Scientist: The site has a lone aromatic residue, a phenylalanine in a loop between helices. It belongs to a LuxR C-terminal-related transcriptional regulator from Streptomycetaceae, possibly one domain of it, and the binder is a nanobody.

The target sequence is MTHDHLDRLRIAADRTKGLSRRRAEVLDLIGKDFSNQEIAALLQIEERTVKAHTAALFEQLGVGSRIQLAQAALLCRLEDCT

The starting nanobody is QVQLQESGGGLVQAGSSLRLACAATGSIRSLSAIGWYRQAPGKQRGMVAIINIGGEAYYADSVKGRFTISRDNAKNTVYLQMNSLKPEDTATYYCHAIRITPLYGGVYLDHYWGQGTQVTVSS

Predicted starting complex, target first:
Amino acid sequence: MTHDHLDRLRIAADRTKGLSRRRAEVLDLIGKDFSNQEIAALLQIEERTVKAHTAALFEQLGVGSRIQLAQAALLCRLEDCT
Amino acid sequence: QVQLQESGGGLVQAGSSLRLACAATGSIRSLSAIGWYRQAPGKQRGMVAIINIGGEAYYADSVKGRFTISRDNAKNTVYLQMNSLKPEDTATYYCHAIRITPLYGGVYLDHYWGQGTQVTVSS
Repeated sequence: MTHDHLDRLRIAADRTKGLSRRRAEVLDLIGKDFSNQEIAALLQIEERTVKAHTAALFEQLGVGSRIQLAQAALLCRLEDCT
Repeated sequence: QVQLQESGGGLVQAGSSLRLACAATGSIRSLSAIGWYRQAPGKQRGMVAIINIGGEAYYADSVKGRFTISRDNAKNTVYLQMNSLKPEDTATYYCHAIRITPLYGGVYLDHYWGQGTQVTVSS
């Protein structure tokens, strides 16, 4: 991971401070490698609702893939950014 | 502390049925979900079916219509009814439970796994 990629992930991790509680939970579960069905079961919501939260996370955090969401979540956890 | 014990596995022919049981001990009142995962040799462990605290069931696409998860609260037991078994269903089946606790900015998870029970489906 280059310094530029790490800086972009740090920006995404910092933006997690503005997430709603439910979106923060979804992001954290993505970082823990849960599928949309598993997240839906754990949070007692529909899978389509998980997909909607994921789409909003892409926009709000400025990342383009589920892998980048997971990386941002992991970085946030490692740096205790919430 | 929750302990999980699976039973009901075995060797069956394709097209047969089996019912797995997962008996839970300890405090299950705060469990968020309980269900079944399976792992075949050389593959990653994958979700089969989950039933959450609200009674909603979720299934992997590969088992929809063939498998049914259910919960017997009086016996503190979760069942997996497996119908129309295929050789592709051959795996070790694990009972899995999760307690999820909301945290500031995320969640905390407690995981509980059973020992696994072997299901082998011959062609």

How do they meet?

Colleague: Every structure here is modeled, and every verdict on binding is a prediction drawn from that modeled interface. Numbering runs sequentially along each chain, with no antibody scheme. The binder's CDR3 covers that phenylalanine, F34, and target residues E25, L29, K32 and L42. CDR2 and the nearby framework meet the target between Q37 and I45. Each mutant is built on the best design so far, the incumbent.

Scientist: What happens with I50F in CDR2, plus G105F and L109M in CDR3?

Colleague: That mutant comes out far behind in the prediction. Binder I50 rests against target E38 and A41, L109 lies against L29, K32 and F34, and G105 only grazes the target. The mutant cannot be placed reliably. A rigid ring at 50 might crowd the interface, but any of the mutations could be responsible.

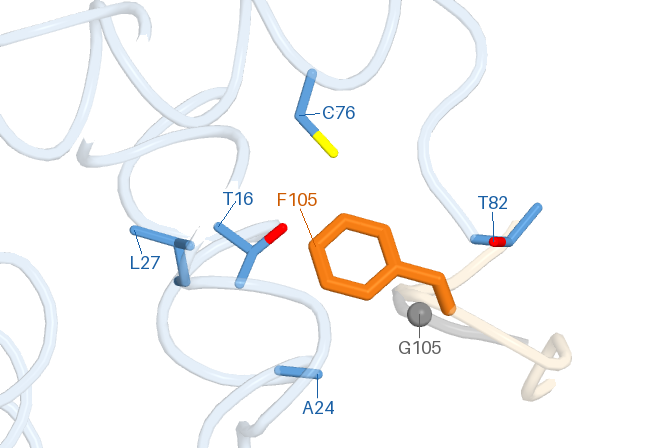
G105F near target T16, A24, L27, C76 and T82, with the old side chain gray, the new one orange and target residues blue. Here and below, any dashes link polar atoms that lie close in one sampled model; the text follows the consensus of the predictions, so the two can differ.

Scientist: And Y104S, G105Y and V107W, all in CDR3?

Colleague: They underperform in silico. Binder 104 and 105 hardly reach the target, whereas V107 sits against target E25 and L29 and hydrogen-bonds through its backbone to D28 and K32. Tryptophan may be too bulky to preserve that close approach, though the mutant's pose is too uncertain to tell.

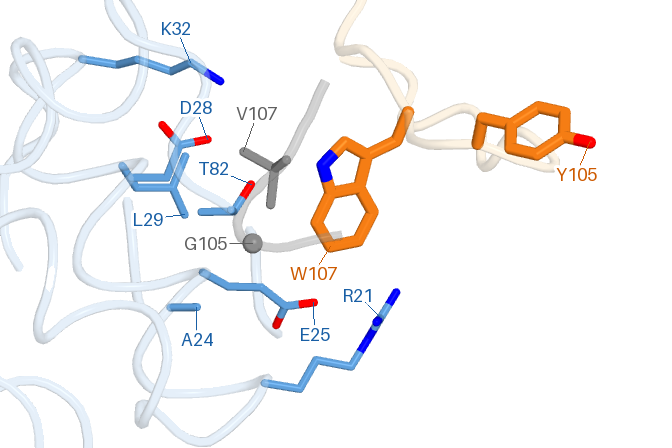
V107W and G105Y, overlaid on the earlier pose, near target A24, E25, D28, L29 and K32.

Scientist: What about S32I in CDR1 with G105S?

Colleague: The pair is predicted to destabilize the complex greatly. Binder S32 only brushes target L42, and G105 brushes A24 and T82. With no dependable pose for the mutant, such faint contacts leave the loss unexplained.

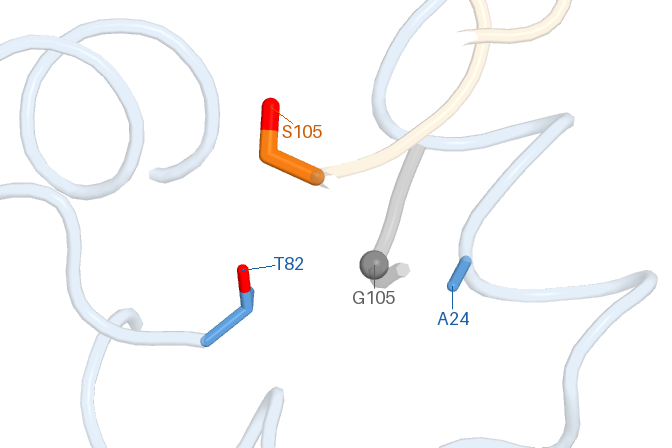
G105S, overlaid on the earlier pose, beside target A24 and T82.

Scientist: Suppose CDR2 takes N52Y and I53R, along with Y104N.

Colleague: The prediction puts that far behind. Binder N52 touches target A41 and hydrogen-bonds to its backbone, while I53 leans on Q44. The mutant has no trustworthy pose, but tyrosine is unlikely to reproduce a bond made by a short amide.

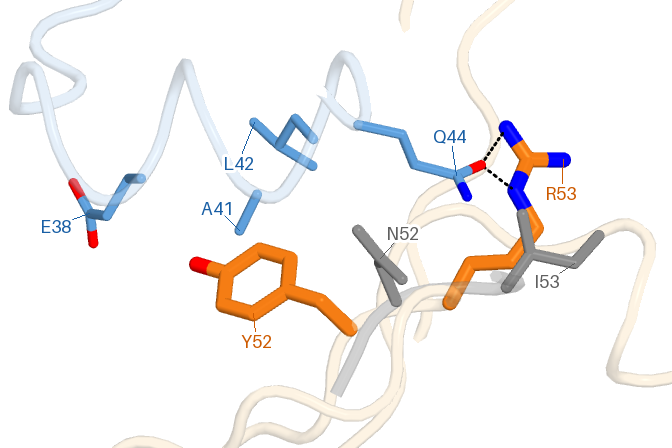
N52Y and I53R with target E38, A41, L42 and Q44.

Scientist: How does H111Q in CDR3 do alone?

Colleague: It comes out ahead in the prediction and becomes the incumbent. Histidine and glutamine both just skim target F34, so the direct contact explains little. Binder I100 now settles against target L42, which suggests an indirect effect on how the loop sits.

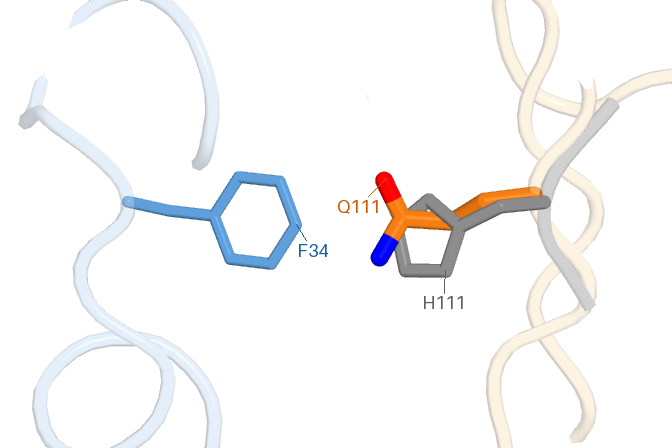
H111Q beside target F34.

Scientist: What do E56M and Y58F do in CDR2?

Colleague: Together they are predicted to stabilize the complex, and both join Q111 in the incumbent. Binder E56 has no lasting contact, but methionine reaches target Q44 and I45. F58 covers A40 and A41 as tyrosine does. Trading a charge for a flexible nonpolar chain near I45 plausibly helps, although neither mutation is tested alone.

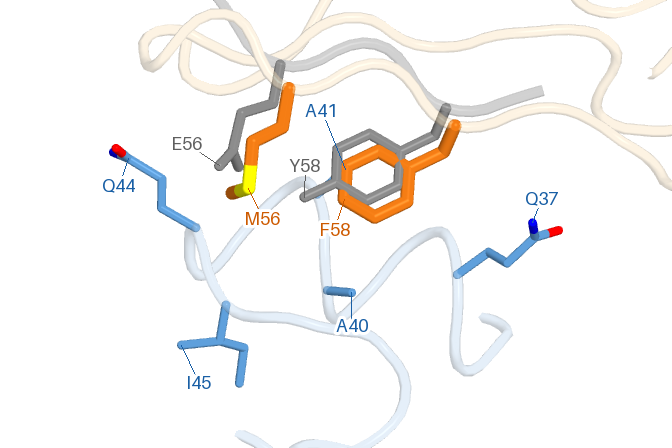
Y58F and E56M with target Q37, A40, A41, Q44 and I45.

Scientist: Then S32F, F58W and V107P?

Colleague: That mutant underperforms badly in silico, and its placement is unreliable. Binder S32 lies at the edge of target A41 and L42, and F58 covers A40 and A41, so larger rings could crowd either spot. Proline also lacks the backbone NH that V107 can offer near target D28 and K32.

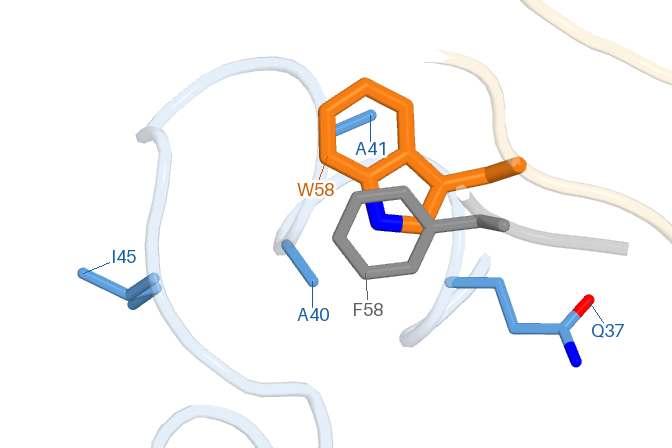
F58W with target Q37, A40, A41 and I45.

Scientist: How about N52D and G54N in CDR2?

Colleague: They come out behind in the prediction. Binder D52 still touches target A41 but loses the hydrogen bond to its backbone. That fits the chemistry, since asparagine can donate to a carbonyl and charged aspartate cannot. N54 only grazes target Q44, as glycine does, and a new contact between binder S32 and target L42 evidently does not compensate.

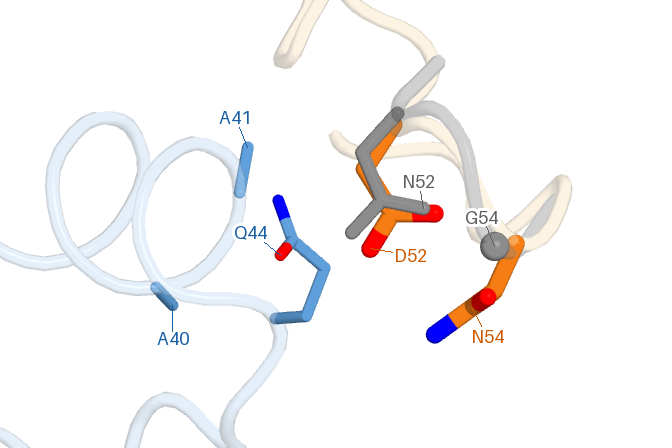
N52D and G54N near target A40, A41 and Q44.

Scientist: And N52L, with P102I in CDR3?

Colleague: A large destabilization is predicted, with no credible pose. Leucine is close to asparagine in size, but its side chain cannot hydrogen-bond to target A41. Binder P102 hardly touches target R21 and E25, though its rigidity may help shape CDR3, so either mutation could matter.

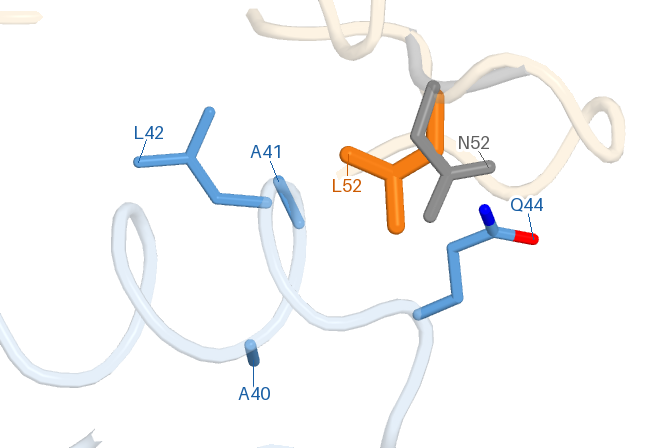
N52L, overlaid on the earlier pose, near target A40, A41, L42 and Q44.

Scientist: What comes of G106S and L109F in CDR3?

Colleague: The pair underperforms in silico. Binder F109 meets target K32 and F34 just as leucine does, so the ring gains no new partner. G106 skims target A24, E25 and D28, and serine skims only D28. Those differences are too small to explain the result, though losing glycine's flexibility might strain the loop.

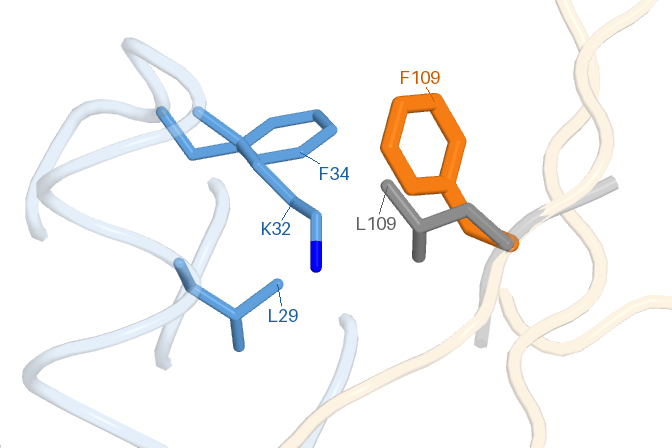
L109F with target L29, K32 and F34.

Scientist: Take S32Y, I50F and I53L together.

Colleague: They land far behind in the prediction, without a reliable pose. In the incumbent, binder S32 borders target A41 and L42, I50 contacts E38 and A41, and I53 contacts Q44. Both I50F and bulk at 32 recur from other poor mutants, which suggests limited room there without singling out either.

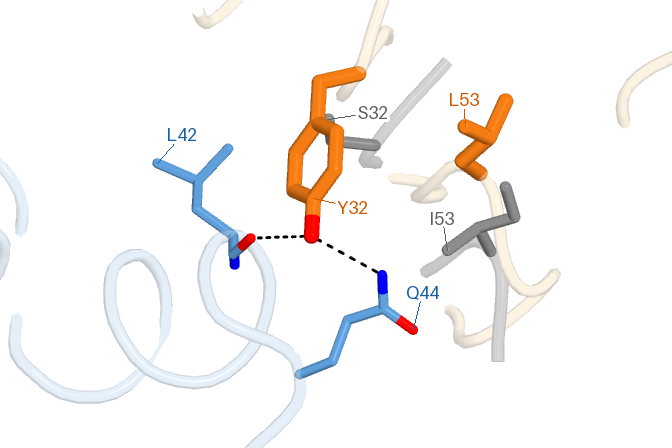
S32Y and I53L near target L42 and Q44.

Scientist: What if F58L is paired with G105S?

Colleague: That is predicted to destabilize the complex severely. Binder L58 touches target Q37 instead of A40 and A41, while S105 meets T82. Binder M47 and the Y59 backbone lose their hold on Q37, and N52 no longer nestles against A41. I infer that a flat ring at 58 helps seat this whole face, although G105S may contribute.

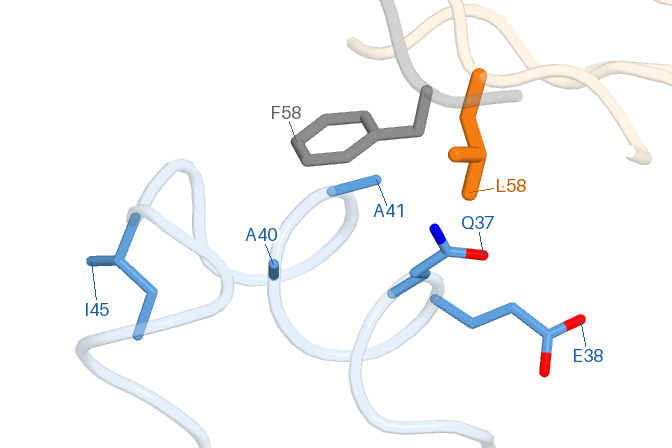
F58L with target Q37, E38, A40, A41 and I45.

Scientist: And G54V in CDR2 with I100L in CDR3?

Colleague: This mutant outperforms the incumbent in silico and replaces it. Binder V54 makes real contact with target Q44, which glycine only grazes, while I53 loses its own contact there. L100 touches target L42 more lightly than isoleucine does, but binder L109 regains L29. The gain could come from either loop.

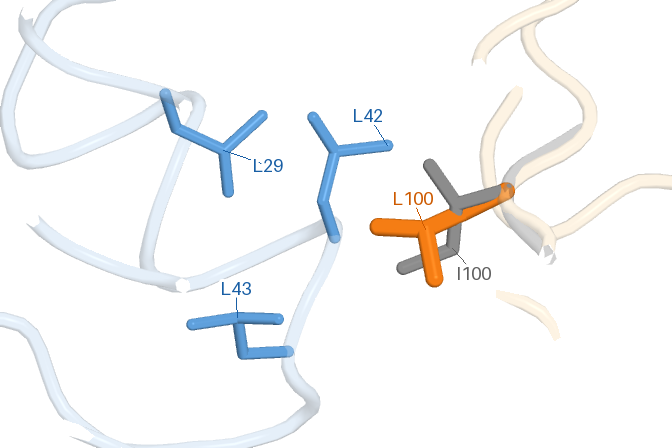
I100L with target L29, L42 and L43.

Scientist: How do I50D and I98E fare?

Colleague: They come out far behind in the prediction, and no pose is convincing. Binder I50 rests on target A41, and I98 in CDR3 lies against F34 and L42. Burying carboxylates against those nonpolar side chains is probably costly, and nearby target E38 could add repulsion.

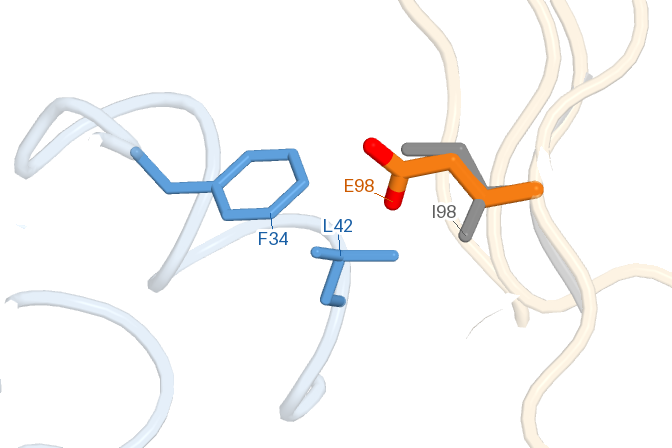
I98E, overlaid on the earlier pose, beside target F34 and L42.

Scientist: What about V54Y, L100V and G105W?

Colleague: They are predicted to stabilize the complex, and all enter the incumbent. Where glycine only brushes target A24, binder W105 spreads across T16, A24, L27, D28 and C76 and hydrogen-bonds to the T16 backbone. Indole suits such a patch, offering a broad nonpolar face and an NH donor. Y54 keeps the contact with target Q44, V100 sits against L42, and binder N52 and the S32 backbone gain hydrogen bonds to Q44. The tryptophan is the most visible change, but the credit is shared.

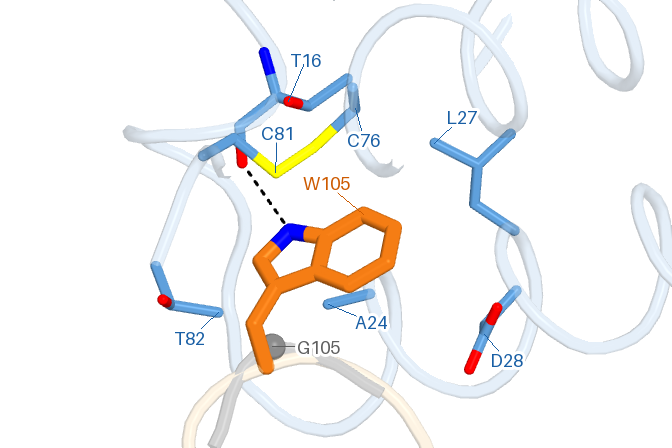
G105W with target T16, A24, L27, D28 and C76.

Scientist: Suppose N52T, Y104W and V107K go in.

Colleague: The mutant underperforms by a wide margin in silico and cannot be positioned with confidence. Binder N52 now bonds to both target A41 and Q44, which threonine may be too short to do. Lysine at 107 would put a positive charge near target L29 and K32, despite the acidic E25 and D28 nearby. Y104 has no lasting contact to lose.

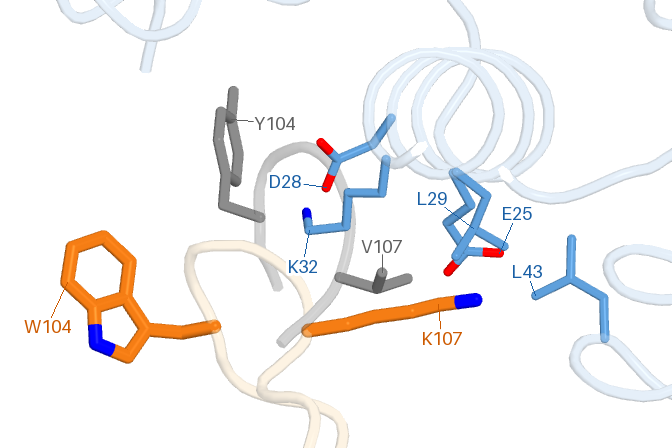
V107K and Y104W, overlaid on the earlier pose, near target E25, D28, L29 and K32.

Scientist: And S32G, with L103F and Y104F in CDR3?

Colleague: The prediction places them behind. Binder G32 keeps the backbone bond to target Q44, and F103 only skims R21, like leucine. F104 gains contact with target T82 and binder A33 with L42, but N52 loses its bond to the A41 backbone. That loss may outweigh the added contacts.

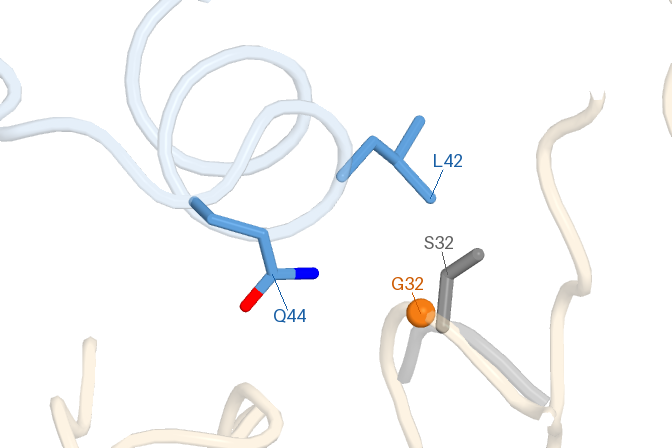
S32G beside target L42 and Q44.

Scientist: What does S32L do alone?

Colleague: It is predicted to destabilize the complex greatly, leaving no reliable pose. Binder S32 bonds to target Q44 through its backbone, and leucine probably cannot fit at such close range. This isolated mutation supports the suspicion that isoleucine, phenylalanine and tyrosine are also too large there.

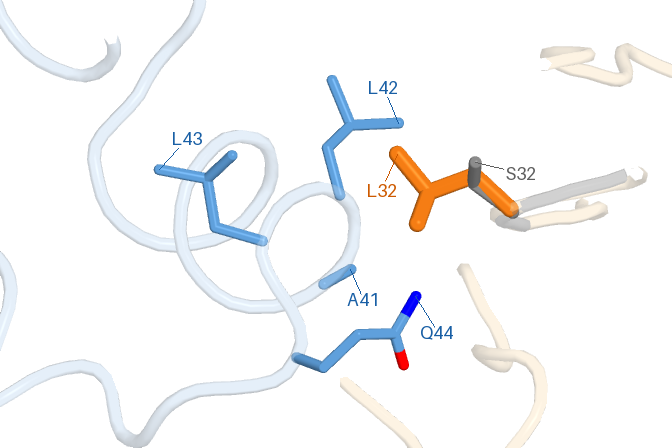
S32L, overlaid on the earlier pose, near target A41, L42, L43 and Q44.

Scientist: Which design is best overall?

Colleague: The one carrying G54Y, E56M, Y58F, I100V, G105W and H111Q relative to the start. It comes out far ahead of the starting nanobody in the prediction, with a confidently modeled interface.

Its sequence is QVQLQESGGGLVQAGSSLRLACAATGSIRSLSAIGWYRQAPGKQRGMVAIINIYGMAFYADSVKGRFTISRDNAKNTVYLQMNSLKPEDTATYYCHAIRVTPLYWGVYLDQYWGQGTQVTVSS

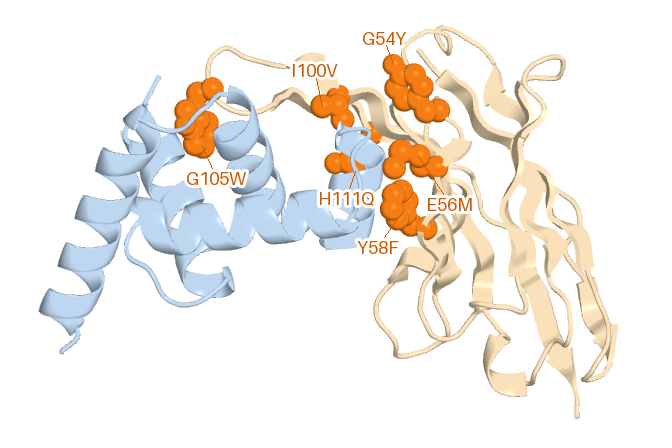
The whole final complex, with the target pale blue, the binder pale orange and side chains that differ from the start as orange spheres.

Scientist: So what does this target want from a binder?

Colleague: The predictions favor nonpolar CDR3 side chains, with I98, V100, V107 and L109 covering target L29, F34 and L42, and the V107 backbone bonding to D28 and K32. They favor tryptophan at 105 for the patch around target T16 and L27, and glutamine at 111.

Along the other face, the favored design has I50 and F58 against target A41, N52 bonding to A41 and Q44, Y54 against Q44, and M56 reaching I45. Framework Y37 bonds to target E38, M47 contacts Q37 and E38, and the Y59 backbone bonds to Q37.

The clearest thing to avoid is bulk at binder 32, where serine is favored. The predictions also disfavor acids at 50 and 98, phenylalanine at 50, leucine or tryptophan at 58, and every tested replacement of N52 or V107, though those warnings all come from combined mutations.